# Mutating a minibinder against a helix-turn-helix regulator

The target is a helix-turn-helix transcriptional regulator from Enterobacterales.

Target sequence: MDSPCIILSEDNFFNAGLKAMFSSNTFGAGYVIVDVESTRRSQVEQCLSQGKKVFAFIDNDFDYYALCHLENVIFIDRRSGISEVLSCLSLNHAHFNYRVKAKLSEREGEVLSCLQEGLDTRQIGERLGVNIKTIYASRSRLINKMQAGNRIYLYRNIARL

Starting binder: SKKDKFKKAVKEVGDYGKIQKVLKKYGVDDIDDLSDDDLRKLNKKIAKELEEGGESKFRSVKYFLYAVFKAILN

The predicted pose of the binder on its target:
């Protein structure tokens, strides 16, 4: 007998509640549900490298931009109603329901993702092939864009930016 | 028993403080004081709030409570 759906979360309430409410048979063995708030990026990447697909529960643009470059990740707005969540988790109709509030440019998104990985300015410049002035300009623009609709999470993330 | 099932589930998650905060929102000090009918009414209210979506604070706790109360009432 197959085990219930795999859920990655350090929030025991998330684990217990979701397991009881959602049938593991709906998703099949190739999927993992991830509570991004309490899961490290490396854990998500490990699941993807094993060939699994990820339903990533998020509620802010910072978590979206941390993971949006990865293939086989389906973002679910953590604030969705139960019926909407079940619709998104359907094996035949799995779909993206998270709406990005701050539209970052490709460069701004790349800089944000690097900052969230913990890279310093030199490391970002080496990875992206850009000079320090370009990185600081991108940080300034992404911070400004993130103020609309992401203020609470901006305060939580400001030290990393 | 209802009390034993609830206590076992709470022990497994290990954070009774968050549960107490959410129960106080509903005017509940102790689950043991609720009749089965009162518990059903509470669980219907939790389910309605979970279906409405929106606020993410304590949302996982509400998922947990809904699941546990449903199991107790069955």
């Amino acid at each position: 007998m197959d085990s219930p759906c795999i859920i990655l979360s350090e929030d025991n309430f998330f684990n217990a509640g979701l397991k009881a409410m959602f049938s593991s048979n709906t998703f099949g063995a190739g999927y993992v549900i991830v509570d991004v708030e309490s899961t490290r990026r490396s854990q998500v990447e490990q699941c993807l490298s094993q060939g699994k697909k990820v339903f990533a529960f998020i509620d802010n643009d910072f978590d979206y931009y941390a993971l949006c470059h990865l293939e086989n990740v389906i973002f679910i707005d953590r604030r969705s109603g139960i019926s909407e969540v079940l619709s998104c988790l359907s094996l035949n109709h799995a779909h993206f329901n998270y709406r990005v509030k701050a539209k970052l440019s490709e460069r701004e998104g790349e800089v944000l993702s690097c900052l969230q990985e913990g890279l310093d300015t030199r490391q970002i410049g080496e990875r992206l092939g850009v000079n320090i002035k370009t990185i600081y300009a991108s940080r300034s623009r992404l911070i400004n864009k993130m103020q609309a609709g992401n203020r609470i999470y901006l305060y939580r993330n400001i030290a990393r930016l | 028993s209802k009390k034993d099932k609830f206590k076992k589930a709470v022990k497994e998650v290990g954070d009774y403080g968050k549960i107490q905060k959410v129960l106080k929102k509903y005017g509940v000090d102790d689950i043991d004081d609720l009749s089965d009918d009162d518990l059903r009414k509470l669980n219907k209210k939790i389910a309605k709030e979970l279906e409405e979506g929106g606020e993410s604070k304590f949302r996982s706790v509400k998922y947990f409570l809904y699941a546990v109360f449903k199991a107790i009432l069955n």

All structures and outcomes here are computed, not measured.

## Round 1: glycine 54 to leucine, serine 60 to lysine

Mutating binder glycine 54 to leucine and serine 60 to lysine sends computed binding sharply down. Originally, Gly54 shares a backbone hydrogen bond with target Arg79, while Ser60 hydrogen-bonds to target Asp11 and touches Phe13 and Phe14. The variant cannot be placed reliably, perhaps because one or both sites lack room. The starting design remains the baseline.

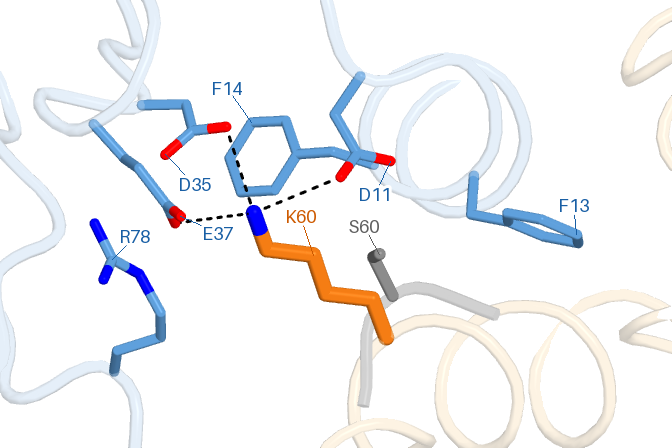
Serine 60 to lysine, old side chain gray and new orange, with target residues including Asp11, Phe13 and Phe14 in blue. Only one of the repeated predictions is pictured each time, with dashes for its possible hydrogen bonds; the description keeps to bonds found in a majority of the models.

## Round 2: leucine 50 to valine, arginine 59 to lysine

Leucine 50 to valine with arginine 59 to lysine is predicted to be tolerated, without gain, so the baseline stays. Both conservative replacements keep their roles: Val50 rests against target Ile82, and Lys59 hydrogen-bonds to the backbone of target Ser80.

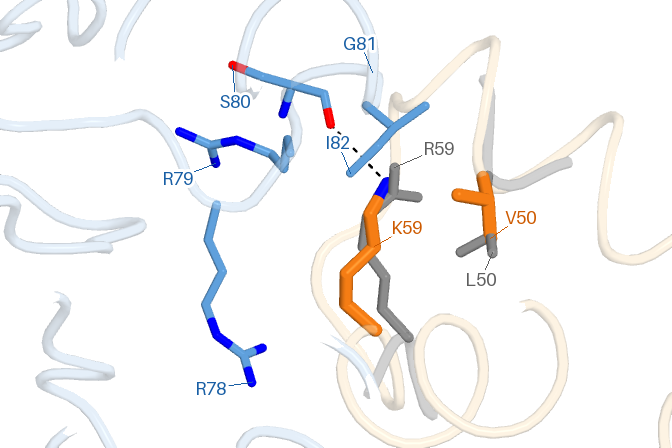
Leucine 50 to valine and arginine 59 to lysine, with target Arg78 through Ile82.

## Round 3: lysine 18 to leucine

Lysine 18 to leucine, in helix 2, leaves computed binding about level and is not kept. Either residue touches target Phe13, suggesting that lysine's hydrocarbon stretch already supplies enough nonpolar surface.

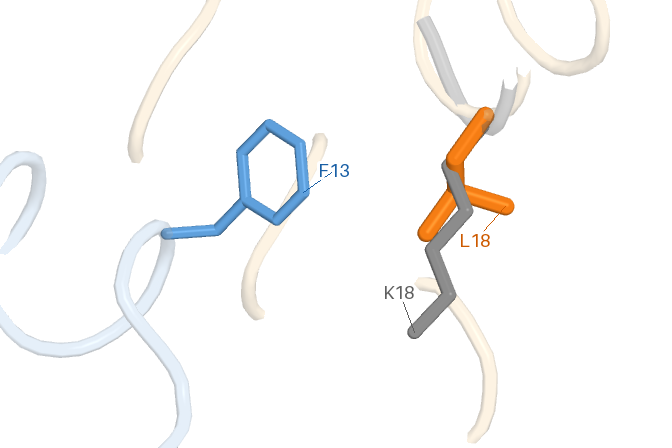
Lysine 18 to leucine, with target Phe13.

## Round 4: phenylalanine 69 to leucine

With phenylalanine 69 to leucine, the design ranks higher and becomes the baseline. This helix 4 position has no consistent target contact before or after, so contacts do not explain the gain.

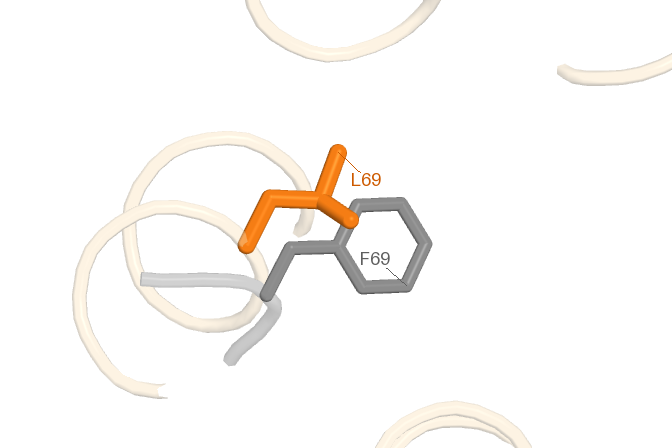
Phenylalanine 69 to leucine, with no target residue near enough to draw.

## Round 5: glycine 54 to asparagine

Glycine 54 to asparagine weakens the modelled interaction and is dropped. The backbone hydrogen bond to target Arg79 gives way to a glancing contact, and binder Ser56 loses touch with target Asp59. This binder loop may need a conformation that glycine adopts most easily.

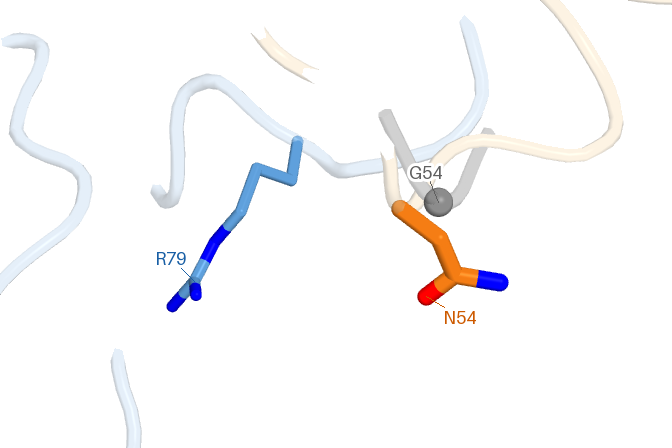
Glycine 54 to asparagine, with target Arg79.

## Round 6: leucine 50 to proline

Leucine 50 to proline is predicted to be severely damaging and is discarded. In the baseline, Leu50 both lies against target Ile82 and shares a backbone hydrogen bond with it; the variant finds no dependable binding position. Proline, rigid and lacking an amide hydrogen, probably distorts helix 3.

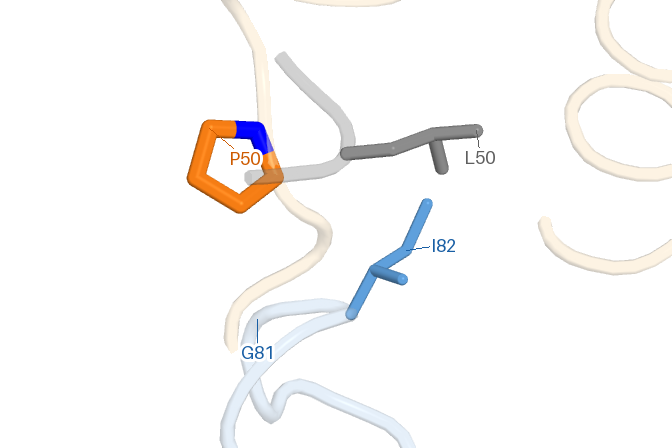
Leucine 50 to proline, overlaid on the earlier design's pose, with target Gly81 and Ile82.

## Round 7: alanine 71 to lysine

Alanine 71 to lysine ranks about the same, leaving the baseline in place. Neither residue steadily engages the target from this part of helix 4. Binder Tyr66 loses contact with target Met21 at no evident cost.

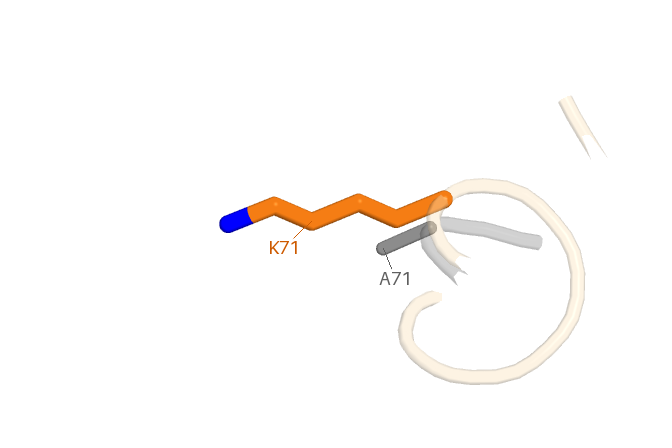
Alanine 71 to lysine, with no target residue within drawing range.

## Round 8: glutamate 51 to phenylalanine

On mutating glutamate 51 to phenylalanine, computed binding goes down, so glutamate stays. From helix 3, Glu51 hydrogen-bonds to target Ser83, whereas the nonpolar ring only grazes target Gly81. Binder Tyr66 again parts from target Met21, but that appears harmless in round 7, making the missing hydrogen bond the likelier cause.

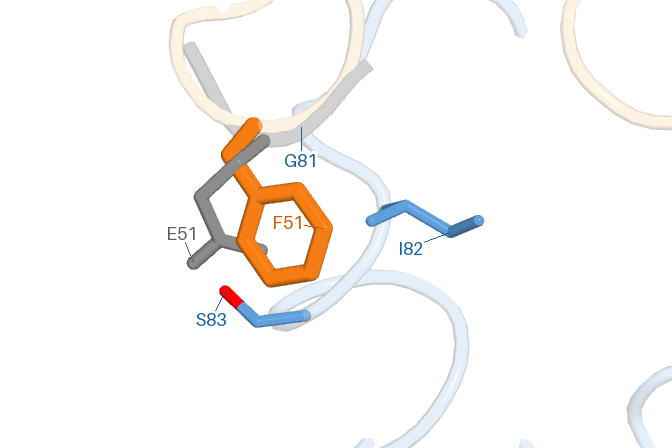
Glutamate 51 to phenylalanine, with target Gly81, Ile82 and Ser83.

## Round 9: leucine 50 to methionine

Leucine 50 to methionine is predicted to be neutral and is not adopted. Met50 preserves both the packing and the backbone hydrogen bond with target Ile82. The position seems to accept various nonpolar side chains, provided they leave the helix intact.

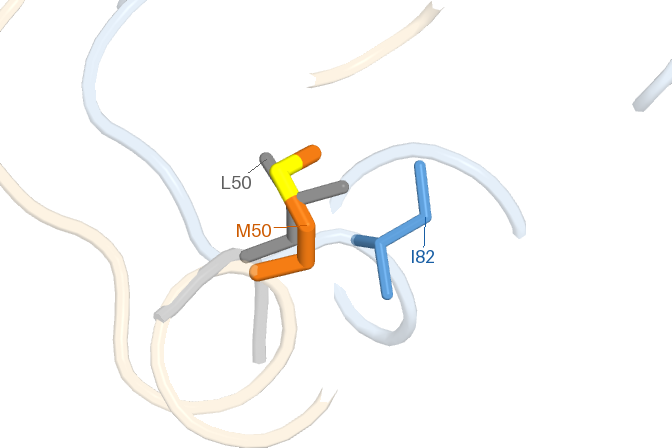
Leucine 50 to methionine, with target Ile82.

## Round 10: glutamate 49 to aspartate, tyrosine 63 to phenylalanine

Together, glutamate 49 to aspartate and tyrosine 63 to phenylalanine strengthen the modelled interaction, and both enter the baseline. Position 49 has no lasting target contact either way. Phe63, in helix 4, keeps tyrosine's contacts with target Leu18, Met21 and Ile82 and adds Gly17, while binder Ala67 now reaches target Met21. Shedding the hydroxyl plausibly suits this greasy patch, although neither mutation is tested alone.

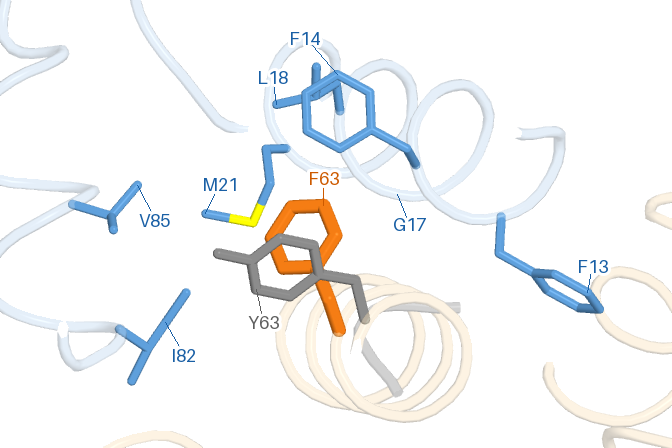
Tyrosine 63 to phenylalanine, with target residues including Gly17, Leu18, Met21 and Ile82.

## Round 11: alanine 67 to methionine

After alanine 67 to methionine, computed binding hardly moves, and the baseline holds. Met67 retains target Gly17 and Met21 and extends to Leu86, but binder Phe63 trades target Met21 for Phe14. The extra bulk may simply redistribute the packing.

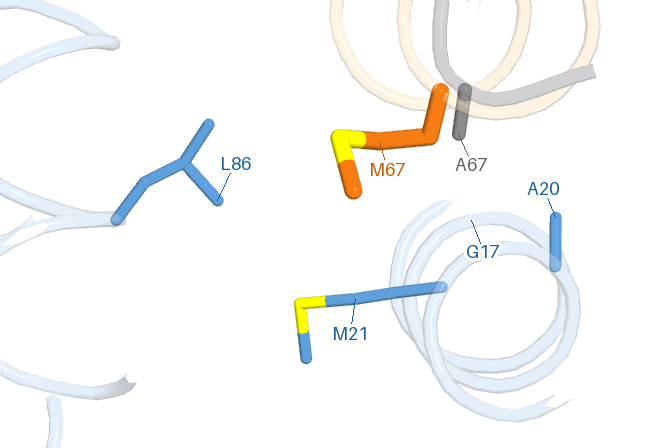
Alanine 67 to methionine, with target Gly17, Ala20, Met21 and Leu86.

## Round 12: aspartate 15 to phenylalanine, serine 60 to tyrosine

Aspartate 15 to phenylalanine plus serine 60 to tyrosine ranks far lower and is rejected. Binder loop residue Asp15 sits against target Phe13, which Phe15 merely brushes. Tyr60 gives up serine's hydrogen bond to target Asp11, instead contacting Phe14 and Arg78 and bonding to the latter's backbone. The new contacts apparently fail to compensate, though either mutation could be responsible.

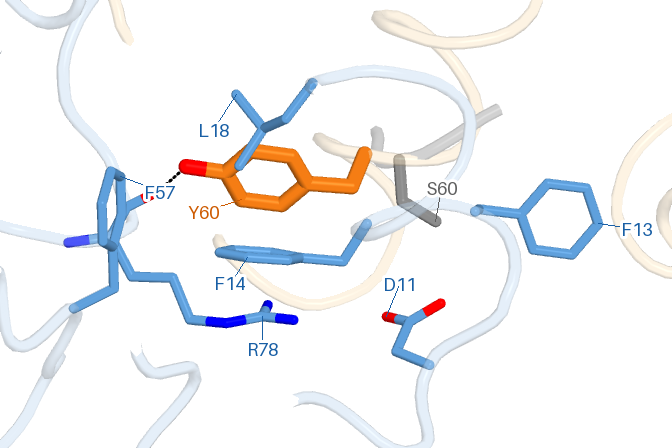
Serine 60 to tyrosine, with target residues including Asp11, Phe14 and Arg78.

## Round 13: glutamate 55 to tyrosine

Glutamate 55 to tyrosine leaves the modelled interaction essentially unchanged and is set aside. Both versions of this loop residue only skim target Arg79, so little seems at stake in this baseline.

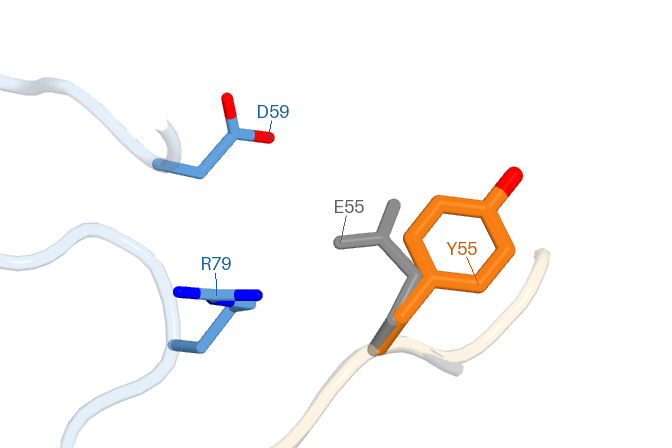
Glutamate 55 to tyrosine, with target Asp59 and Arg79.

## Round 14: valine 13 to glutamine, valine 61 to leucine

Valine 13 to glutamine with valine 61 to leucine ranks level with the baseline, and neither is kept. Both positions still touch target Phe13. Binder Gln13, in helix 1, replaces packing against target Asn12 with a hydrogen bond to its backbone, while binder Lys18 loses target Phe13; these shifts may cancel.

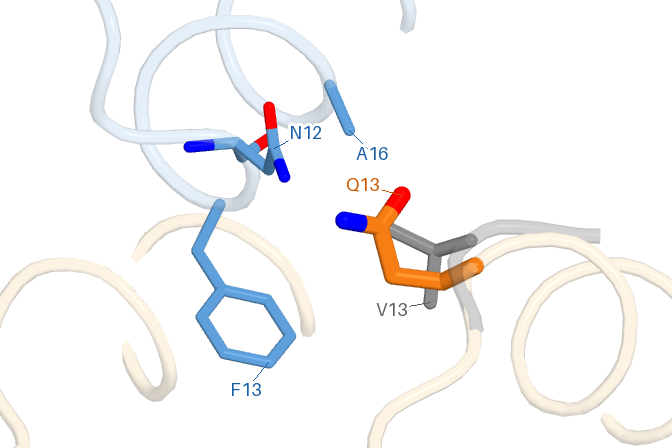
Valine 13 to glutamine, with target Asn12, Phe13 and Ala16.

## Round 15: tyrosine 66 to alanine

Tyrosine 66 to alanine is predicted to be advantageous and joins the baseline. Ala66 still touches target Ile82. Elsewhere in helix 4, Arg59 gains packing against target Arg79 and a hydrogen bond to its backbone, and Phe63 reaches target Phe14. Binder Leu50 and Glu51 lose hydrogen bonds to the target backbone at Ile82 and Ser83. Removing the ring may let helix 4 settle better at some expense to helix 3.

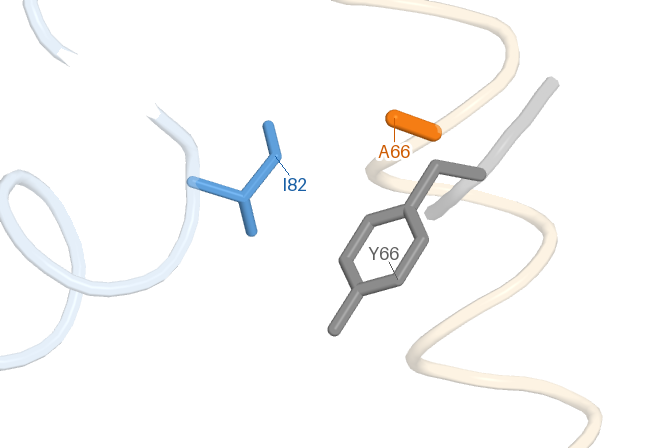
Tyrosine 66 to alanine, with target Ile82.

## Round 16: serine 60 to isoleucine, phenylalanine 64 to tryptophan

With serine 60 to isoleucine and phenylalanine 64 to tryptophan, computed binding falls, and both are dropped. Ile60 touches target Asp11, Phe13 and Phe14 but lacks serine's hydrogen bond to Asp11. Trp64 adds target Gly17 to the existing Phe13 and Ala16 contacts, while binder Phe63 loses target Phe14 and Leu18. The lost bond, crowding of Phe63 or both could explain the decline.

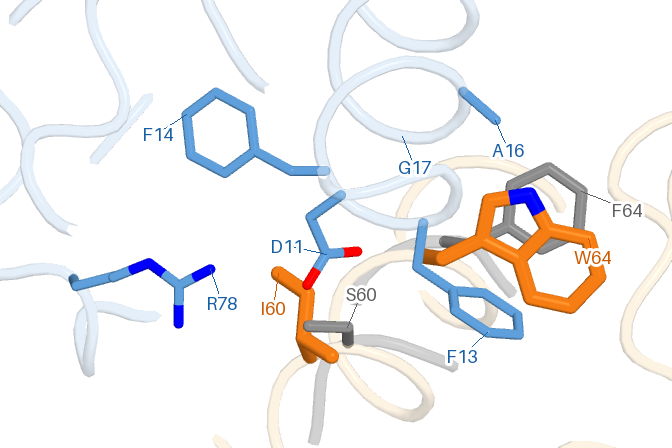
Serine 60 to isoleucine and phenylalanine 64 to tryptophan, with target residues including Asp11, Phe13, Phe14 and Gly17.

## Round 17: valine 28 to phenylalanine, glutamate 55 to tyrosine

Combining valine 28 to phenylalanine with glutamate 55 to tyrosine weakens the modelled interaction, so the baseline stands. Loop position 28 makes no steady contact in either form. Unlike in round 13, Glu55 now forms a salt bridge with target Arg79 and a hydrogen bond with target Tyr153, despite the nearby negative charge of target Asp59. Tyr55 exchanges these for packing against target Ile152 and Tyr153. That trade probably explains the drop, though Phe28 may contribute.

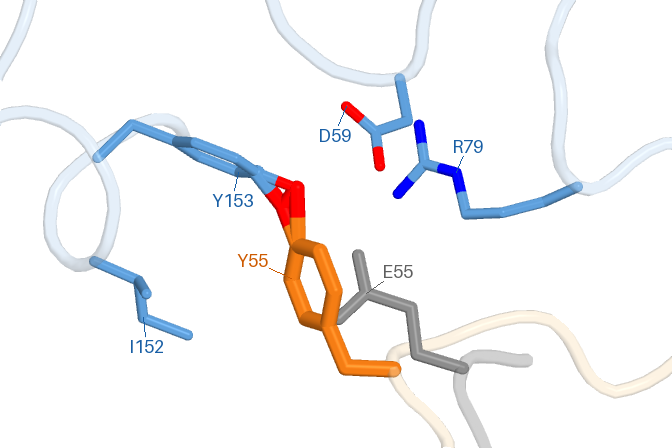
Glutamate 55 to tyrosine, with target Asp59, Arg79, Ile152 and Tyr153.

## The resulting design

The best design, from round 15, ranks far higher than the start. It carries glutamate 49 to aspartate, tyrosine 63 to phenylalanine, tyrosine 66 to alanine and phenylalanine 69 to leucine.

Final binder: SKKDKFKKAVKEVGDYGKIQKVLKKYGVDDIDDLSDDDLRKLNKKIAKDLEEGGESKFRSVKFFLAAVLKAILN

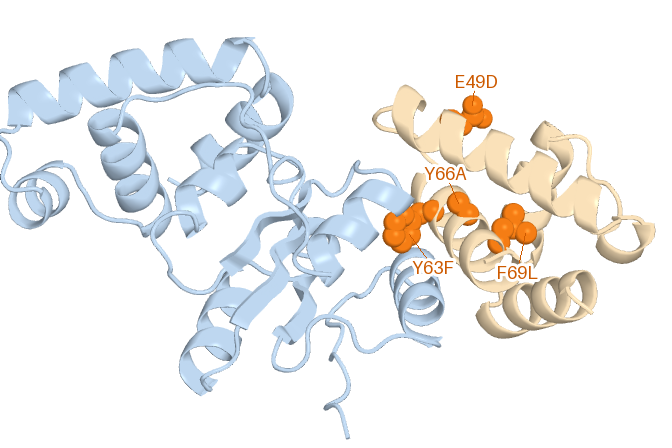
The final complex, target pale blue and binder pale orange, with side chains that differ from the start as orange spheres.

## What this target wants

The predictions favor a nonpolar face on binder helix 4. Phe63 meets target Phe14, Gly17, Leu18, Met21 and Ile82, with alanine preferred over tyrosine at binder position 66 and sufficient at 67. Binder Val13, Asp15, Lys18, Ile19, Val61 and Phe64 surround target Phe13, while leucine or a similar residue at binder position 50 covers target Ile82.

They also favor specific polar partners on the binder: Ser60 for target Asp11, Arg59 for the target backbone at Arg79 and Ser80, and Glu55 for target Arg79 and Tyr153.

The binder changes they disfavor are proline at 50, phenylalanine at 51 and replacing Gly54. Every variant with a larger residue at 60 also ranks lower, although each carries a second mutation. Added bulk brings no predicted gain in any round, even where it creates new contacts.